# A nanobody against a Bacillota SCP2 domain

The surface that the starting nanobody covered on the target, an SCP2 domain-containing protein from Bacillota, ran from a hydrophobic helix to neighbouring strands, with lysines and an arginine around its rim.

Target sequence: MTKESIPSAENFFQEYWKDAKTKEDGLAEELCGTLQFDFRPSEDGVFVIRVENGKLLPLERTAVPNPTMSIRVGFPDFYKVKIGEEKFWKLLLFRKVKISGDKSFTKNFAAAGIN

Starting nanobody: QVQLQESGGGLVQAGGSLRLSCAASGSIDSIYIMGWYRQAPGKEREFVAGIYGVGDTPYADSVKGRFTISRDNDTVYLQMNSLKPEDTAVYYCAAISTVSEGTVEFREYWGQGTQVTVSS

Computed backbone of the complex, before any changes:
Amino acid sequence: MTKESIPSAENFFQEYWKDAKTKEDGLAEELCGTLQFDFRPSEDGVFVIRVENGKLLPLERTAVPNPTMSIRVGFPDFYKVKIGEEKFWKLLLFRKVKISGDKSFTKNFAAAGIN
Amino acid sequence: QVQLQESGGGLVQAGGSLRLSCAASGSIDSIYIMGWYRQAPGKEREFVAGIYGVGDTPYADSVKGRFTISRDNDTVYLQMNSLKPEDTAVYYCAAISTVSEGTVEFREYWGQGTQVTVSS
Repeated sequence: MTKESIPSAENFFQEYWKDAKTKEDGLAEELCGTLQFDFRPSEDGVFVIRVENGKLLPLERTAVPNPTMSIRVGFPDFYKVKIGEEKFWKLLLFRKVKISGDKSFTKNFAAAGIN
Repeated sequence: QVQLQESGGGLVQAGGSLRLSCAASGSIDSIYIMGWYRQAPGKEREFVAGIYGVGDTPYADSVKGRFTISRDNDTVYLQMNSLKPEDTAVYYCAAISTVSEGTVEFREYWGQGTQVTVSS
């Protein structure tokens, strides 16, 4: 929302994880993997969402050596995309976002309604 | 599969102009975003200009007012005016194909590059 400051990355991801946990039954029973959000070098740091056998584990703050998928971006840009104030394709064009690993991994979350 | 072919590079004196072309072929119906990047020796490849849809054309600050990107069907052009020695680089055409708007799944296609040399 344009009238409020950008939330802290910590607050954003705690709420995101809570909402995702309520929807975990929509994940495939065998799904395993790690979705890493890397906001370094800023103090926002790293957030990792780990899934094991279709269940979300507690939110992690430690970078994973070989995540299933990793998204590297500044948190302000990430947040603007989430609230519709910025387009993902612009971040790609300007090389402000780097995505590595299995780029399709987030489809598993979307199928469960976790966006 | 998408193939990109650049043309129009060459040697020009400072203050001169060049027009680059990039023809896209293959499975192009999902090509949503096209653009130009450049890489000078010893430097990282940098964004120059992009085109999205019918009129959203972002530019790098260093080329605004001098370069114009345009698109005619499957061909993208870069009109480069008031060229400076600092514009000397290999220019690459790129295309980004997304599965759908709003997803992070995408593929990047790159041309082979065309040399632009601006002499003082």

Residues are numbered sequentially along each chain, without an antibody numbering scheme. Target W89, L92, L93 and F94 met all three of the binder's CDR loops and its framework, while CDR3 also reached target M69, I99 and K103.

All structures and effects on binding described here came from computation, with no laboratory measurement. Each variant was built on the reference, the best design up to that point, and compared with it.

## CDR2 and CDR3 around the helix

The first variant changed I to V at position 96, T to R at position 103 and E to K at position 108, all in CDR3. Predicted binding was greatly reduced. Binder I96 had packed against target L92, T103 had grazed target F88, and E108 had formed a salt bridge with target R95. The variant could not be placed reliably, leaving the cause unclear.

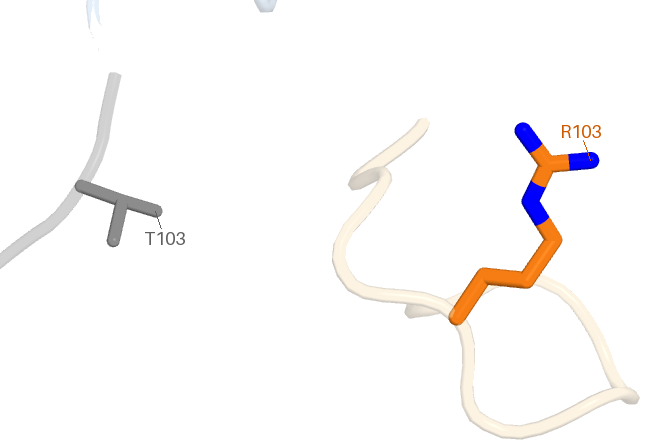
T to R at position 103, overlaid on the earlier pose with no target residue near enough to draw; close-ups show old side chains gray, new ones orange and target residues blue. The close-ups each come from a single predicted structure, whose polar contacts are dashed; the text counts only contacts that most of the models share.

Next came P to D at position 58 in CDR2, again with T to R at position 103 and E to K at position 108. This variant was more likely to bind, by the model, and became the reference. Binder P58 had touched target W89 and F94; the aspartate kept W89 and paired with target K90. In a shifted pose, binder D56 paired with target K87, binder R103 lay against target G101, and binder K108 hydrogen-bonded to the backbone of target L93. Matching acids to the lysines plausibly helped, though no mutation was isolated.

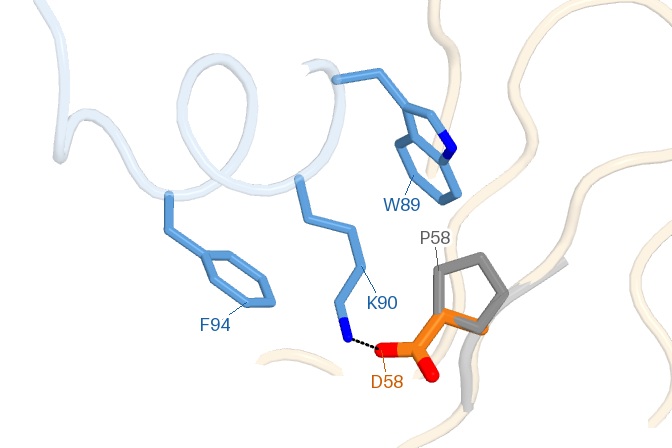
P to D at position 58, with the old binder overlaid on the new pose, beside target W89, K90 and F94.

Combining Y to D at position 52, I to L at position 96 and R to K at position 103 was expected to reduce affinity sharply. No dependable pose emerged. Binder Y52 had rested on target W89, I96 on target L93 and R103 on target G101. Putting a charge against the tryptophan may have been costly.

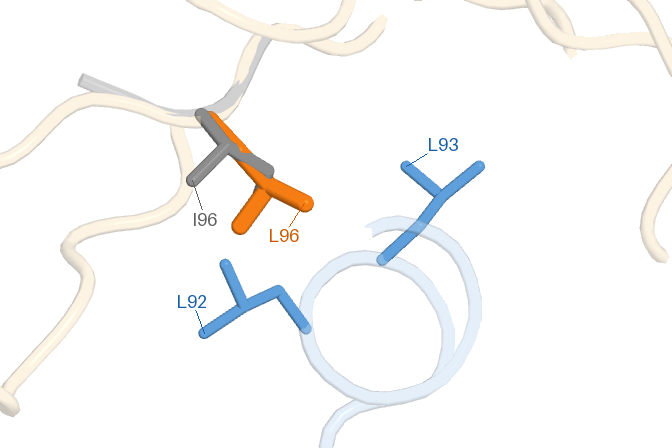
I to L at position 96, overlaid on the earlier pose, with target L92 and L93.

With G to S at position 55, E to G at position 101 and V to I at position 104, predicted binding improved, and all three were carried forward. Position 55 made no lasting contact either way. Binder G101, unlike the glutamate, hydrogen-bonded through its backbone to target K103, perhaps because glycine let the loop bend closer. Binder I104 kept its backbone bond to target G101 and its packing on K103, trading M69 and I99 for T106.

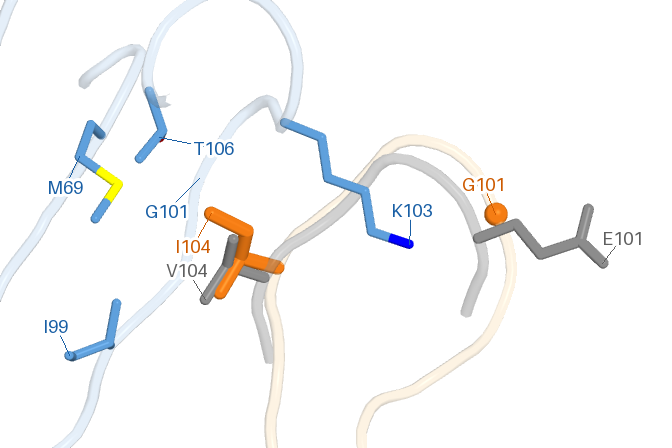
V to I at position 104 and E to G at position 101, with target M69, I99, G101, K103 and T106.

A variant carrying D to K at position 58 and I to V at position 104 was less likely to bind, by the model. Binder K58 touched target F94 but lost W89 and the salt bridge to K90, while binder V104 kept the backbone bond. Reversing the charge beside a target lysine was the likelier problem.

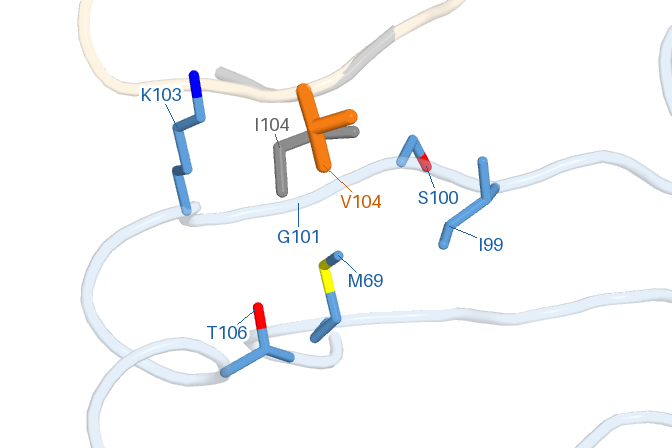
I to V at position 104, with target M69, I99, S100, G101, K103 and T106.

Changing Y to S at position 52 and G to L at position 101 reduced predicted binding. The serine still touched target W89, though it had less surface to offer. Binder L101 lost the backbone bond to target K103 and gained no stable contact, consistent with this spot suiting glycine.

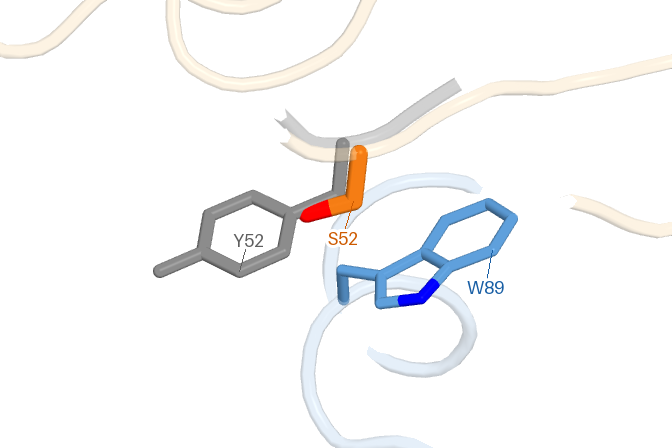
Y to S at position 52, beside target W89.

Y to W at position 52, paired with T to P at position 57, was expected to reduce affinity. The new tryptophan still packed on target W89, and the proline preserved the backbone bond to target K87. The contacts did not explain the decline.

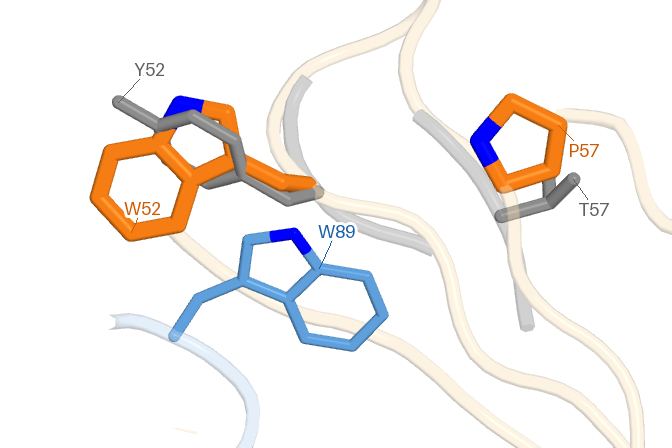
T to P at position 57 and Y to W at position 52, near target W89.

After D to L at position 56 and F to P at position 106, the nanobody was far less likely to bind, by the model, and had no credible pose. Leucine could not reproduce binder D56's salt bridge to target K87 or its hydrogen bond to W89. Proline removed the ring that had covered target L92 and may have distorted CDR3.

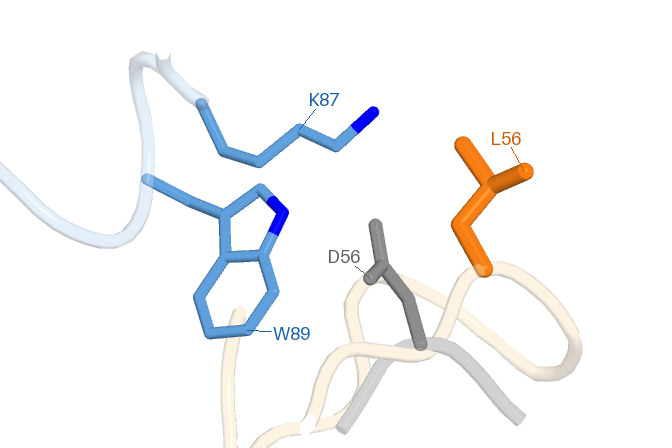
D to L at position 56, with target K87 and W89.

## CDR3 between the leucines and the strand

For Y to R at position 32 in CDR1, R to D at position 103 and K to N at position 108, predicted binding was reduced. Binder R32 gave up the tyrosine's contact with target L92, and binder N108 bonded to the backbone of target L92 instead of L93. Binder D103 sat near target D102, and binder D58 near target E86, so repulsion between acids probably contributed.

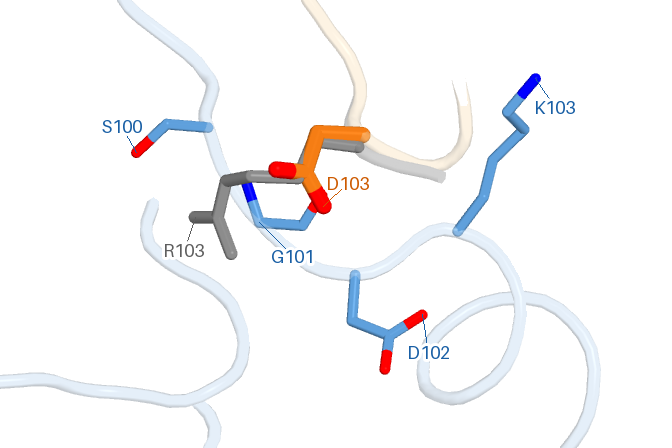
R to D at position 103, with target S100, G101, D102 and K103.

On its own, I to V at position 96 was expected to enhance affinity, and it entered the reference. The isoleucine had packed on target L93; the smaller valine touched both L92 and L93, and binder K108 also settled against L93. Removing one carbon apparently allowed a closer fit. The first variant had carried this mutation too, so its value seemed to depend on the surrounding residues.

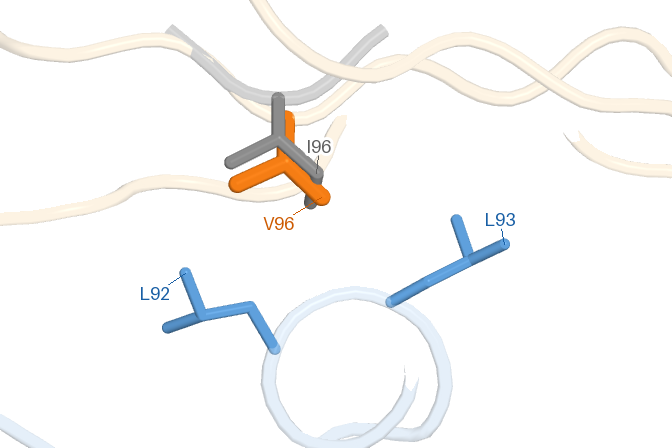
I to V at position 96, against target L92 and L93.

Another single mutation, F to L at position 106, made binding less likely, by the model. The phenylalanine had spanned target L92 and I99, whereas leucine reached only L92. Binder G101 also lost its bond to target K103, suggesting that the ring helped support the loop.

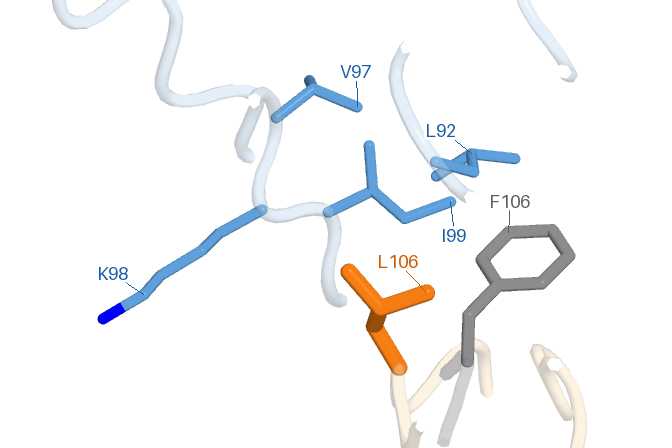
F to L at position 106, with target L92, V97, K98 and I99.

V to N at position 99, G to A at position 102 and I to V at position 104 left predicted binding essentially unchanged, and the reference stayed. Binder N99 added a backbone bond to target K103, A102 kept the glycine's bond there, and V104 exchanged target T106 for closer company with I99, S100 and G101. Binder Y37 lost its bond to target L93, so gains and losses may have cancelled.

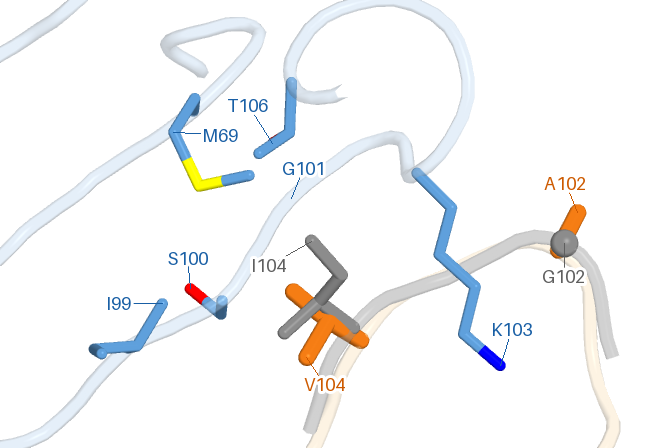
I to V at position 104 and G to A at position 102, with target M69, I99, G101, K103 and T106.

Together, D to E at position 58, F to L at position 106 and K to R at position 108 greatly reduced predicted binding. Binder E58 preserved the salt bridge to target K90, while L106 again lost target I99. Binder R108 moved its hydrogen bond from target L93 to L92 and brought its charge close to target R95, which may have compounded the leucine's cost.

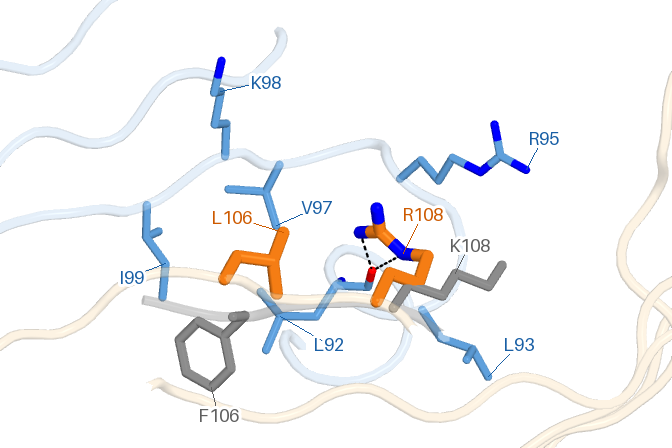
K to R at position 108 and F to L at position 106, with target L92, L93, R95 and I99.

The pair Y to I at position 32 and T to D at position 98 was expected to enhance affinity, giving a new reference. Neither old residue had a persistent contact in the preceding reference. Binder I32 only brushed target L92, but D98 formed a salt bridge with target K103, and binder V99 gained a backbone bond to that lysine. The acid was the likelier contributor, although it was not tested alone.

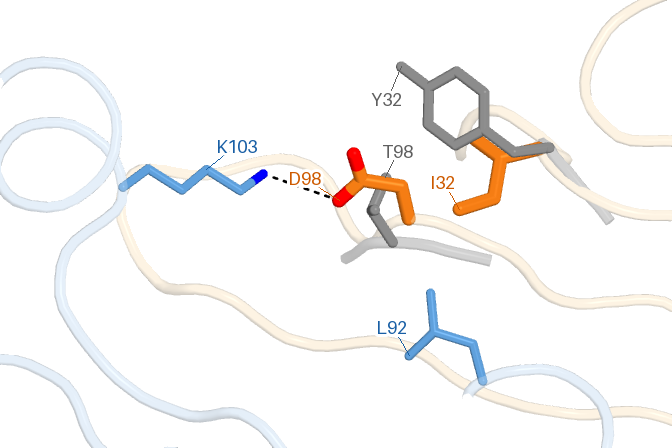
T to D at position 98 and Y to I at position 32, with target L92 and K103.

## The tryptophan patch and the CDR3 tip

With G to I at position 50, Y to A at position 52 and G to E at position 102, binding was much less likely, by the model. Binder I50 packed on target W89 and L93, where glycine had barely reached W89; A52 still touched W89, and E102 kept its backbone bond to target K103. However, binder F47, T57 and D58 lost contacts with target L93, K87 and W89, respectively. The added bulk may have displaced these neighbours.

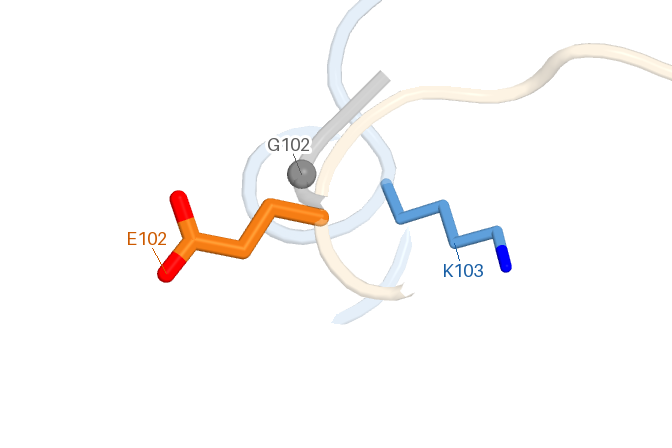
G to E at position 102, beside target K103.

Predicted binding fell steeply with T to K at position 57 and F to G at position 106. Binder K57 lost the backbone bond to target K87, a like-charged neighbour. Binder G106 bonded to target R95 but no longer covered L92. Binder V99 and G101 both let go of target K103, again suggesting that the ring supported CDR3.

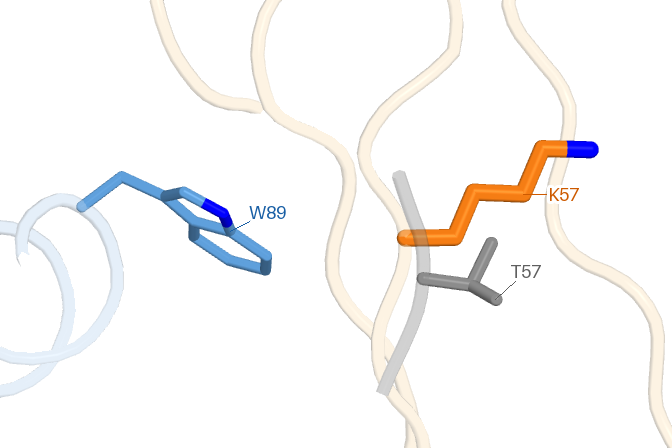
T to K at position 57, near target W89.

Y to M at position 52, G to Y at position 102 and F to Y at position 106 were expected to leave affinity about the same, and were not retained. Binder M52 packed on target W89, Y102 kept the backbone bond to target K103, and Y106 covered target L92, each like its predecessor. Binder R103 also gained a salt bridge to target D102, without evident net benefit.

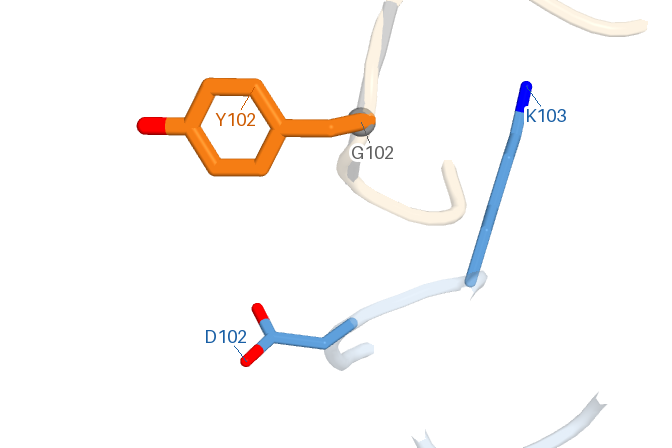
G to Y at position 102, with target D102 and K103.

Combining G to Y at position 102 with R to W at position 103 and I to N at position 104 made the nanobody far less likely to bind, by the model. Binder Y102 lost its bond to target K103, and W103 left target G101. Binder N104 retained only target K103, losing the isoleucine's packing on M69 and I99 and its backbone bond to G101. Since Y102 had just been tolerated, the other mutations were more suspect, especially a polar residue on hydrophobic ground.

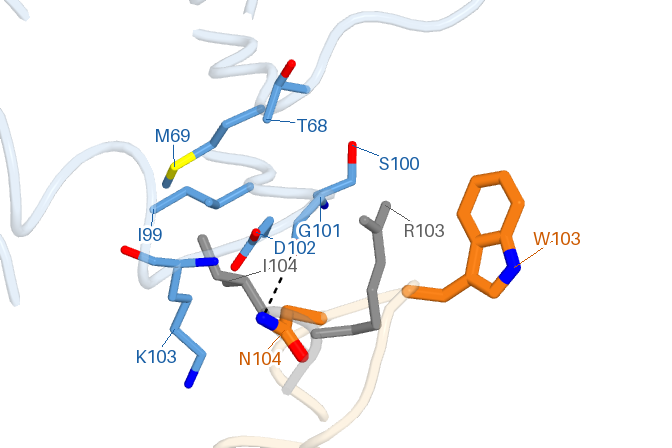
I to N at position 104 and R to W at position 103, with target M69, I99, G101, D102 and K103.

I to L at position 51, Y to H at position 52 and D to S at position 56 were expected to reduce affinity substantially. Binder L51 still grazed target W89, and H52 still packed on it. Binder S56 kept the hydrogen bond to W89 but lost the packing there and the salt bridge to target K87, a plausible source of the decline.

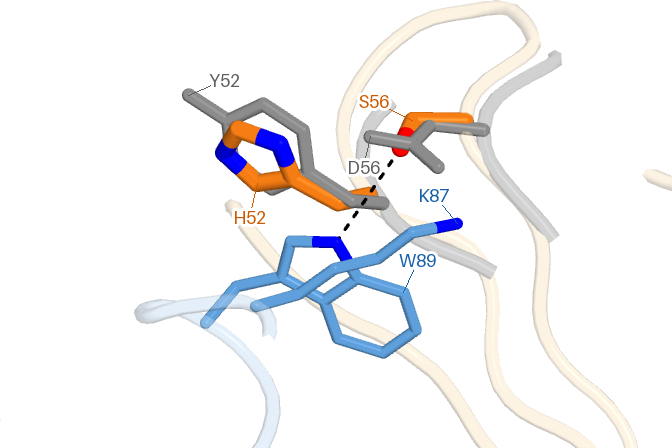
D to S at position 56 and Y to H at position 52, with target K87 and W89.

## The interface as a whole

The best design was the reference established by Y to I at position 32 and T to D at position 98. It also carried S55, D58, V96, G101, R103, I104 and K108. Its predicted binding was greatly improved over the start, and its interface was modelled with confidence.

Final nanobody: QVQLQESGGGLVQAGGSLRLSCAASGSIDSIIIMGWYRQAPGKEREFVAGIYGVSDTDYADSVKGRFTISRDNDTVYLQMNSLKPEDTAVYYCAAVSDVSGGRIEFRKYWGQGTQVTVSS

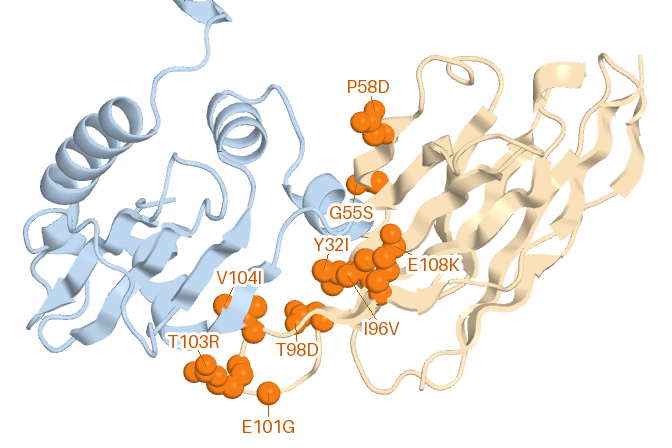
The final complex, with the target pale blue, the binder pale orange and side chains that differ from the start as orange spheres.

The predictions favored a hydrophobic centre with acids at its edge. Binder I33, Y37, F47 and Y52 covered the patch formed by target W89, L92, L93 and F94. Valine suited binder position 96 in the later pose, and position 106 preferred an aromatic ring over target L92. Aspartates at binder positions 56, 58 and 98 met target K87, K90 and K103.

At the CDR3 tip, the model favored glycine at binder position 101, backbone bonds to target G101 and K103, and isoleucine or valine at binder position 104, with R103 and K108 retained nearby. It disfavored variants that brought like charges together, removed the acid at binder position 56, crowded position 50, made position 104 polar or took the ring from position 106. Most of these preferences were inferred from combined mutations; only those at positions 96 and 106 had support from single changes.